# Reading a nanobody interface with a nucleotidyltransferase domain

A surface that mixes carboxylates, exposed backbone and nonpolar side chains asks several things of a binder. Polar groups need new partners when they give up their water, while nonpolar groups need a close fit. Our target, a polymerase beta nucleotidyltransferase domain-containing protein, presents this mixture across helices, strands and loops.

Target sequence: MELNPKLSKIIETIKSHPKVIAIYLFGSHAKGNATPLSDIDIAVIMENPTPESEADIGSLSSPEIDVVLFHRLPLHIKHEVFKYGRELFVRDEEKLAEIKFRVMREYLDTSRMYKRISSEVLG

Starting nanobody (VHH): QLQLVESGGGLVQAGGSMRLSCAASGTVPINRWGWHRQAPGKQRELVAKISQGYPFYDDSVKGRFTISRDNTKNTVYLQMNSLKVEDTAVYYCAALSYIYGIREYWGQGTQVTVSS

Folding the sequences together gives this model.
Amino acid sequence: MELNPKLSKIIETIKSHPKVIAIYLFGSHAKGNATPLSDIDIAVIMENPTPESEADIGSLSSPEIDVVLFHRLPLHIKHEVFKYGRELFVRDEEKLAEIKFRVMREYLDTSRMYKRISSEVLG
Amino acid sequence: QLQLVESGGGLVQAGGSMRLSCAASGTVPINRWGWHRQAPGKQRELVAKISQGYPFYDDSVKGRFTISRDNTKNTVYLQMNSLKVEDTAVYYCAALSYIYGIREYWGQGTQVTVSS
């Protein structure tokens, strides 16, 4: 996918923020099923976000690009970001790996519990 | 399924004001609201959106339009001031709730006509 100049500029602005650990493309553009009306969805992973740093990043959206705070996403969407998303920037590979592992573990634990409940309801 | 019902459109003179409303069914939290518009013969375009509490506006409406939400009523509003003939369009509400995934749901649209 050829880089959008507006996307490149927003990415450069986001990654200059010291609390940003990583940036992911997710949603329909990452899955390859985008339409002309689809926003480009970017998830921003931050270390120790504050209301001020959240506002600094979350306010960078544009008509075409939605800038989303990763820590505010529900678990199943966080999992989709890592499973189907495209990594656009990483500042700290070790911290990112720890976050990925925690999300995957939580997702699998929640999925196991959900499958057990569904089986008991159907049995 | 998320159902959206727009209201508040109609005819208004240039320079006037109008408020659009869009209510989402149920009590599911909405993570992103958008107002789009489509003028005759044009593609649908974003007018304003509010994502995780942060509003954004197309340059053509900045300073004239205000998006706001009322989470207790699961409703989004578009206050349109200083209306111009070029604001004439069908206005569509869009909503996303991450509980349902990352697909946006759309209203049927409401006509706004600005006469000179």

Every structure and binding outcome here comes from computation rather than measurement. Residues are numbered sequentially along each chain, not by an antibody scheme, and CDR1 to CDR3 are the binder's variable loops. Each variant is made from the best design so far and compared with it.

## R32A and Y98V

With R32A in CDR1 and Y98V in CDR3, predicted affinity is far lower. In the starting design, binder R32 forms salt bridges with target D39, D41 and D66. Binder Y98 lies against target L73, P74 and I77, and its backbone hydrogen-bonds to target H76.

Alanine removes a charge and valine removes a ring. The variant has no reliable bound model, and the pairing cannot tell us how much each loss matters. We keep the starting design.

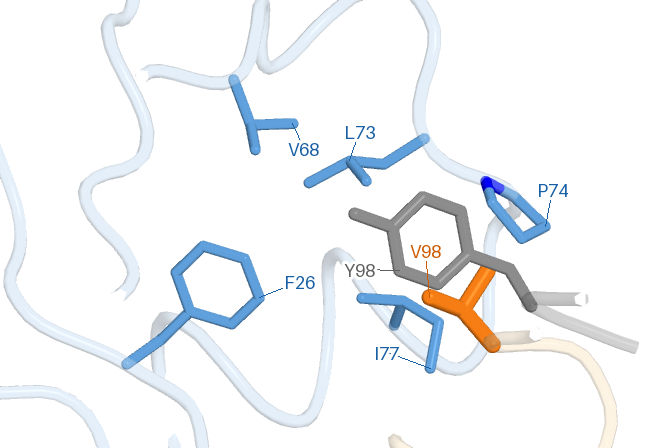
Y98V, laid onto the earlier pose, with the old side chain gray, the new one orange and target residues, including L73, P74 and I77, blue. Here and below, any dashes link polar atoms that lie close in one sampled model; only those that persist from model to model count as bonds in the text.

## Y98Q

Y98Q alone comes out far behind in the prediction. Glutamine offers a flexible, polar amide where tyrosine lays a broad ring against target L73, P74 and I77. Its own contacts are uncertain, but poorer coverage of this nonpolar patch is a likely cause. The binder keeps Y98.

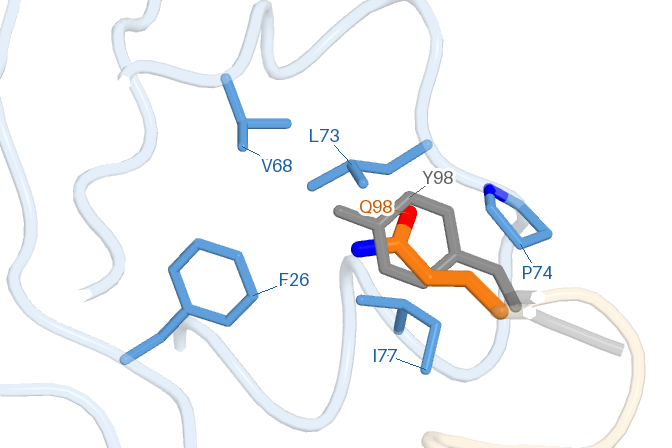
Y98Q, laid onto the earlier pose, beside target L73, P74 and I77.

## Y98Q and I102Y

Combining Y98Q with I102Y is expected to hurt greatly. Binder I102, also in CDR3, normally rests against target F26, G27 and I77. A tyrosine there could in principle supply aromatic surface, but no convincing complex emerges. Since Y98Q is already so costly alone, we learn only that I102Y does not rescue it. Neither is retained.

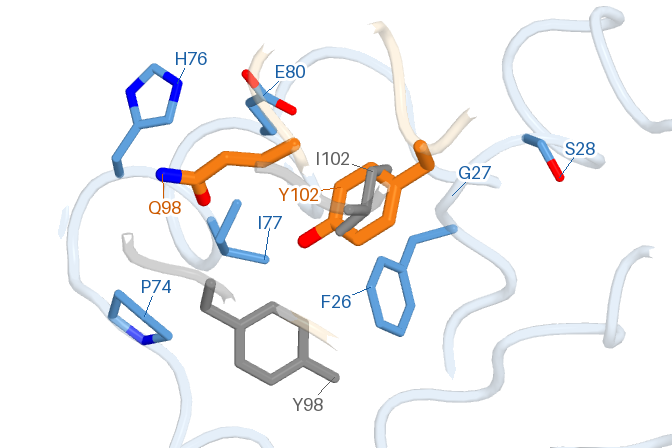
I102Y and Y98Q with target F26, G27, P74, H76 and I77.

## Y54M

Y54M, in CDR2, gives much lower predicted affinity and is set aside. The binder's tyrosine covers target A55, G58 and S59, small residues that let a flat ring approach their helix closely. Methionine is hydrophobic but narrow and flexible, so it may cover this surface poorly. The model does not establish where it would sit.

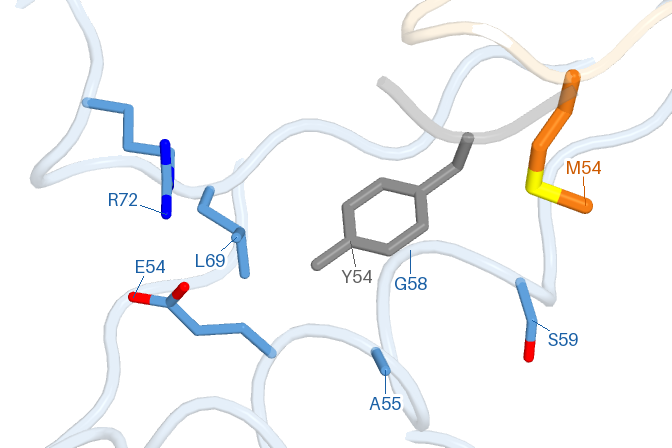
Y54M near target A55, G58 and S59.

## R32N

R32N falls far behind in the prediction, with no dependable binding arrangement. Asparagine can donate hydrogen bonds, but it lacks the reach and positive charge that arginine brings to target D39, D41 and D66. Clustered carboxylates are costly to bury without a countercharge, which probably explains why polarity alone is insufficient. The binder keeps R32.

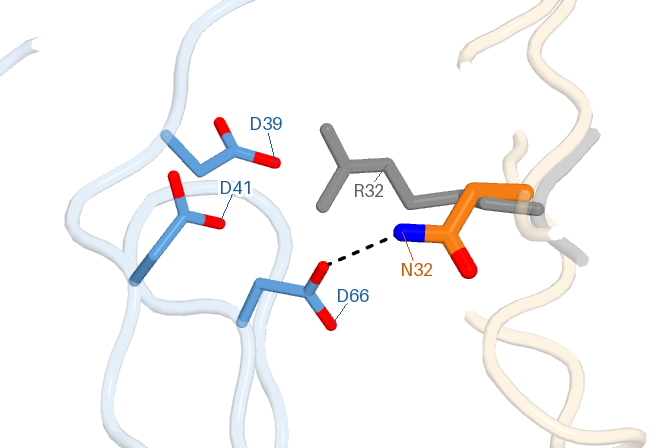
R32N with target D39, D41 and D66.

## Y98R

For Y98R, predicted affinity is far lower. Arginine is large and ends in a flat group, yet it puts a strongly hydrated charge where tyrosine meets target L73, P74 and I77. The new contacts are unresolved, but size alone seems unable to satisfy this patch. Tyrosine stays.

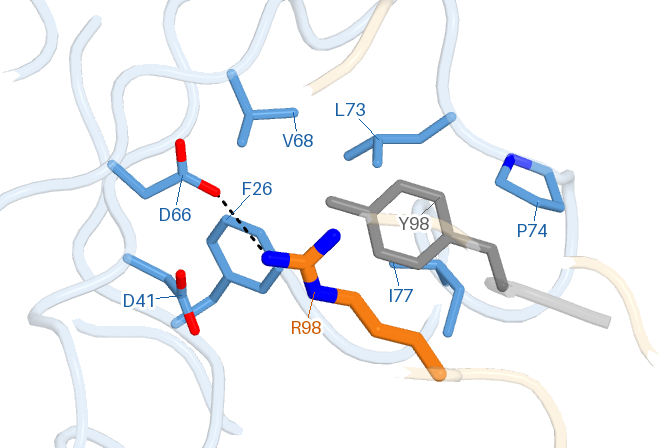
Y98R among target D41, D66, L73, P74 and I77.

## I102L

I102L leaves predicted affinity about the same. Leucine preserves the contacts with target F26 and I77 and loses the one with G27. The position appears to accept a differently branched hydrocarbon of the same size. With no clear gain, the starting design remains the best so far.

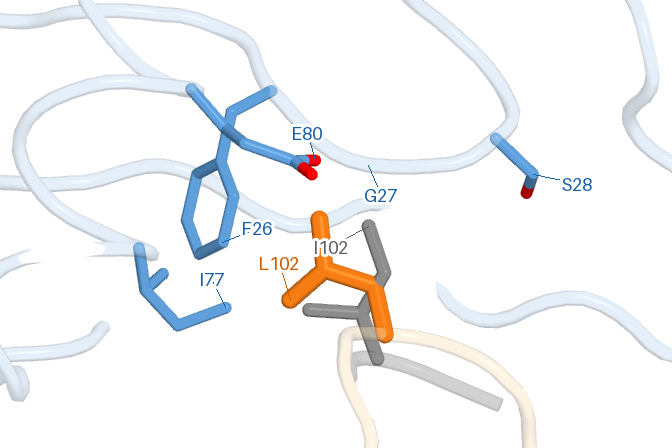
I102L beside target F26, G27 and I77.

## S51R and I102D

Together, S51R and I102D come out behind in the prediction. Binder S51, in CDR2, hydrogen-bonds to target D66, and arginine might crowd that spot despite its complementary charge. Aspartate at binder position 102 would bring a charge toward nonpolar target F26 and I77. Without a trustworthy structure or separate variants, either explanation remains possible. Both substitutions are dropped.

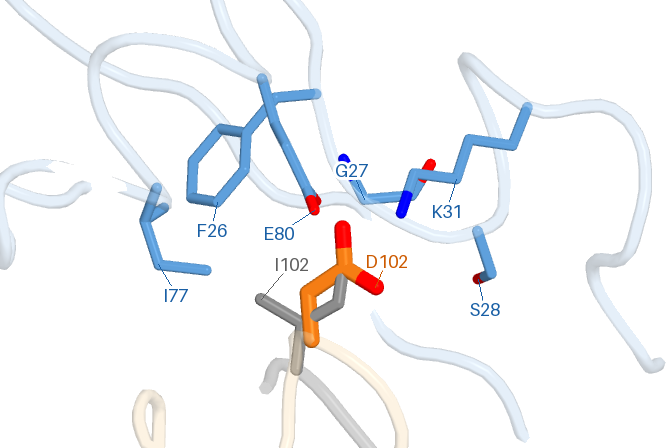
I102D with target F26, G27, I77 and E80.

## Y54R

Y54R is expected to hurt binding severely and is not carried forward. It replaces the ring over target A55, G58 and S59 with a flexible, charged chain, and the binder can no longer be placed with confidence. Taken with Y54M, this suggests that length cannot stand in for an aromatic face on this helix.

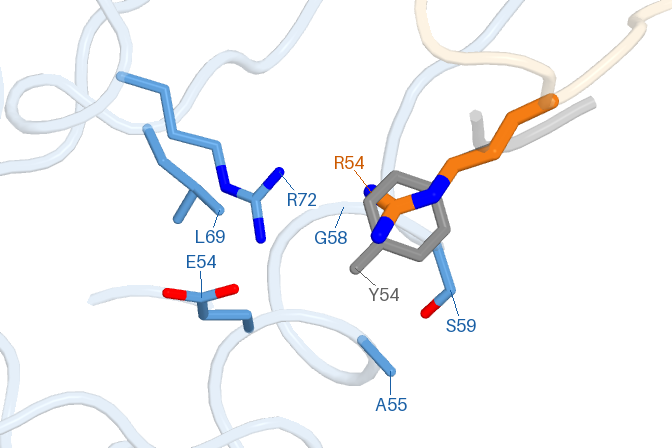
Y54R near target E54, A55, G58, S59 and R72.

## K49S

With K49S in CDR2, predicted affinity is much lower. The binder's lysine forms salt bridges with target D39 and D66 and hydrogen-bonds to the backbone of target S62 and I65. The variant's geometry is uncertain, but serine is neutral and probably too short to span these partners. Lysine stays.

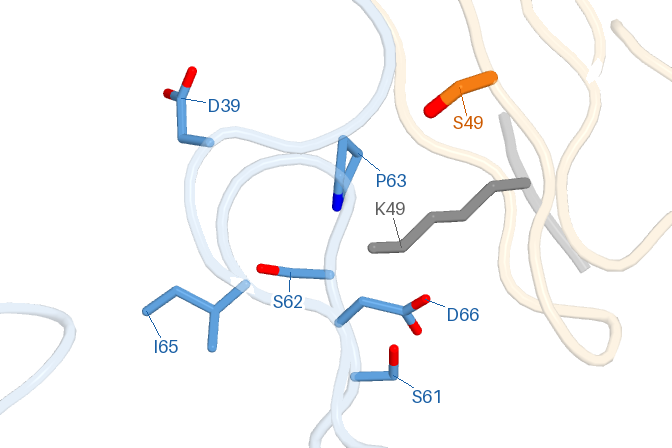
K49S with target D39, S62, I65 and D66.

## F56P and Y98H

The pair F56P and Y98H comes out far behind in the prediction and yields no reliable complex. Binder F56, in CDR2, covers the target loop at S61, S62 and P63. Proline removes that aromatic surface and constrains the backbone, while histidine offers target L73, P74 and I77 a smaller, more polar ring than tyrosine. Either could contribute, and neither is kept.

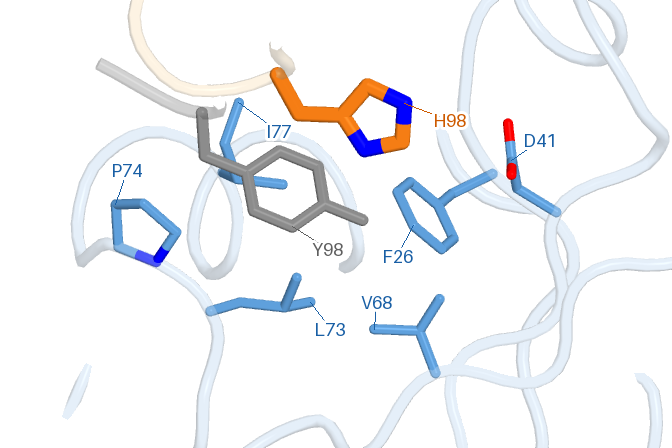
Y98H beside target L73, P74 and I77.

## Y98I

Y98I sharply lowers predicted affinity. Isoleucine is chemically compatible with target L73, P74 and I77, so added polarity cannot be the explanation. Although its contacts cannot be assigned, the short, branched chain plausibly lacks the ring's reach and breadth. The starting design is still the best so far.

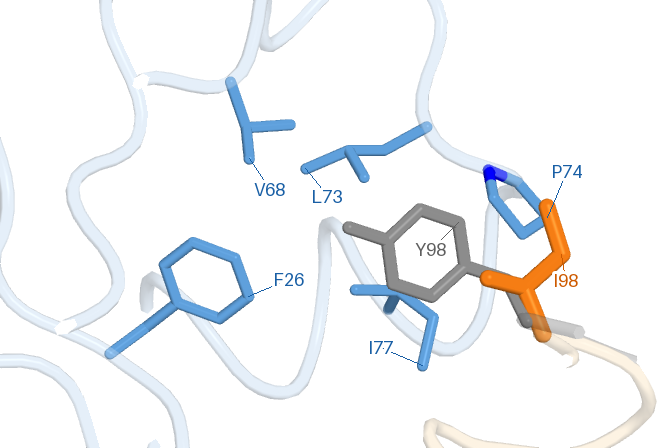
Y98I, laid onto the earlier pose, near target L73, P74 and I77.

## I99A

I99A, in CDR3, comes out ahead in the prediction. Both isoleucine and alanine only graze target H76. Elsewhere, binder Q52 and Y54 gain contact with target L69, while binder I102 loses contact with target G27. These shifts may reflect a small change in how the binder sits, but the local contacts do not explain the gain. This variant becomes the best design so far.

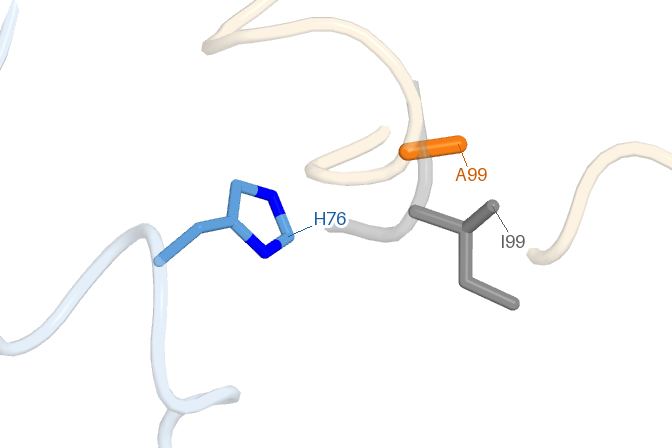
I99A with target H76.

## N31D

Adding N31D in CDR1 gives higher predicted affinity. Neither residue makes a sustained contact with the target, and the salt bridge from binder K49 to target D66 is lost, so the contacts offer no explanation. An indirect effect on the loop carrying binder R32 is conceivable. The best design so far now contains I99A and N31D.

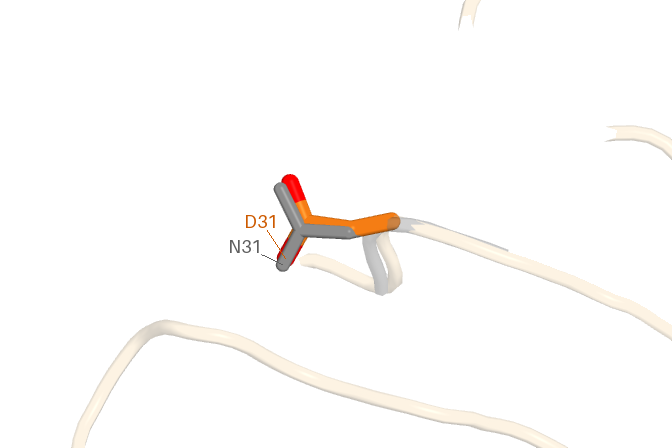
N31D, with no target residue close enough to be drawn.

## A99Y

A99Y is roughly level in the prediction. Tyrosine, like alanine, makes only glancing contact with target H76. Since a large ring does about as well as a methyl group, the earlier benefit of I99A is unlikely to come simply from smaller size. We continue with alanine.

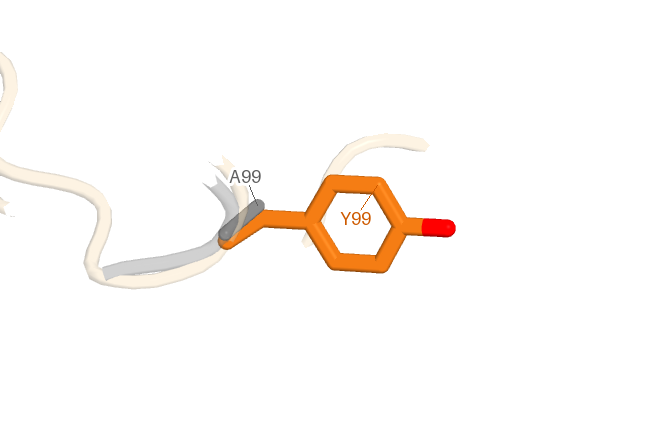
A99Y, with no target residue within drawing distance.

## Y98L

With Y98L, predicted affinity is far lower. Leucine still meets target P74 and I77 and keeps the backbone hydrogen bond to target H76, but it no longer reaches target L73. Binder K49 regains its salt bridge with target D66 without rescuing the result. Spanning the whole nonpolar patch may therefore be what makes tyrosine valuable, and it is retained.

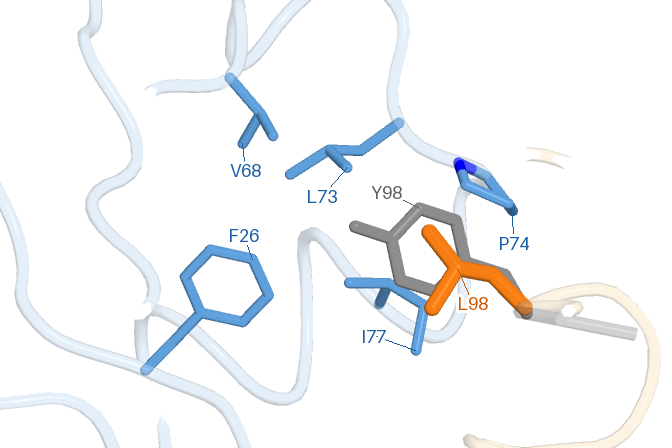
Y98L beside target L73, P74 and I77.

## I102M

I102M makes little difference to predicted affinity. Methionine stays against target F26 and exchanges contact with target I77 for D41. Meanwhile, the bridge from binder K49 to target D66 returns, and binder framework residue W106 loses contact with target L37. As with leucine, a nonpolar chain beside target F26 seems sufficient. Isoleucine stays.

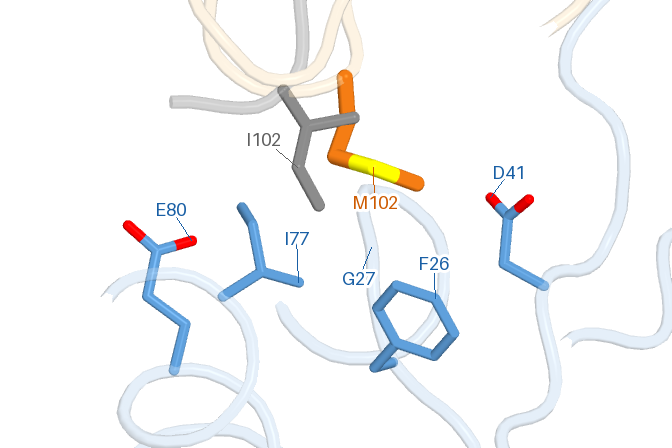
I102M with target F26, D41 and I77.

## G101L

G101L, in CDR3, is expected to hurt binding. Glycine lightly brushes target H76 and I77, whereas leucine brushes only H76, so the added bulk brings no substantial packing. Glycine can adopt backbone angles that leucine disfavors, and the loop may rely on this freedom, though the contacts cannot confirm it. The binder keeps G101.

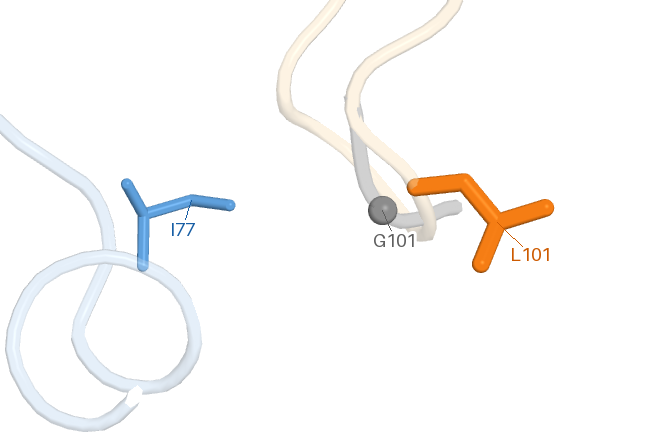
G101L near target I77.

## K49R and Y54F

With K49R and Y54F together, predicted affinity is higher. Binder R49 keeps the salt bridge to target D39 and the hydrogen bonds to the backbone of target S62 and I65. It adds a hydrogen bond to the backbone of target P63 and rests against target D66, consistent with arginine's broader, donor-rich tip.

Binder F54 preserves the contacts that tyrosine makes at this stage with target A55, G58, L69 and R72. Lacking the hydroxyl, it loses a hydrogen bond to target R72, but it gains contact with target E54. Both substitutions are carried forward, and neither can be credited alone.

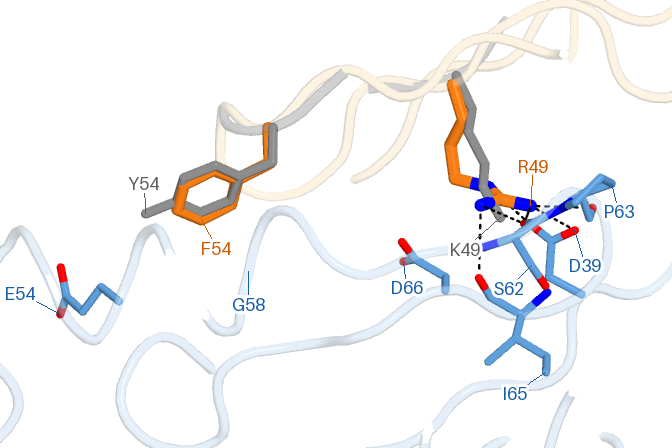
Y54F and K49R with target D39, E54, G58, S62, P63, I65 and D66.

## The design with N31D, K49R, Y54F and I99A

The best design overall carries N31D, K49R, Y54F and I99A. Its predicted affinity is far higher than that of the start, and its interface is modelled with confidence.

Final sequence: QLQLVESGGGLVQAGGSMRLSCAASGTVPIDRWGWHRQAPGKQRELVARISQGFPFYDDSVKGRFTISRDNTKNTVYLQMNSLKVEDTAVYYCAALSYAYGIREYWGQGTQVTVSS

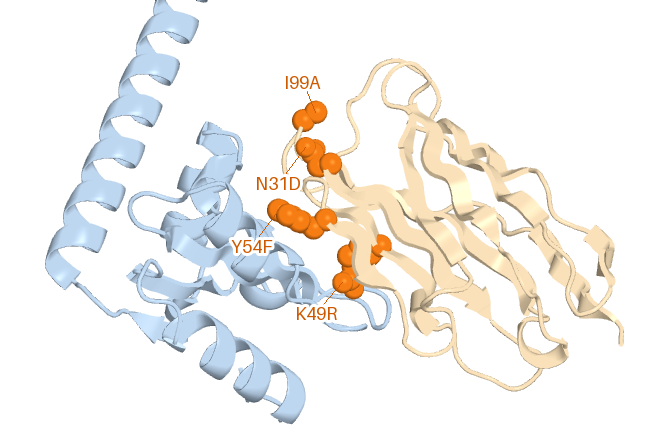
The whole final complex, with the target pale blue, the binder pale orange and the side chains that differ from the start as orange spheres.

## What this target wants from a binder

The predictions favor long, positively charged side chains facing the acidic cluster. Binder R32 pairs with target D39, D41 and D66, while binder R49 links target D39 to nearby backbone groups. Shorter, neutral replacements at either position are expected to hurt greatly. Binder S51 and Q52 add hydrogen bonds, though their individual value is untested.

The predictions also favor broad aromatic rings: tyrosine at binder position 98 across target L73, P74 and I77, and tyrosine or phenylalanine at binder position 54 against the helix, with phenylalanine seen only alongside R49. Nonaromatic replacements are the ones to avoid here, even when hydrophobic. Binder F56 and framework L46 cover target P63, and framework R44 and W106 meet target L37.

There is more latitude at binder position 102, where isoleucine, leucine and methionine fare similarly. At the binder's margins, the predictions prefer aspartate at 31, alanine or tyrosine at 99, and glycine over leucine at 101, so even residues with little target contact deserve attention.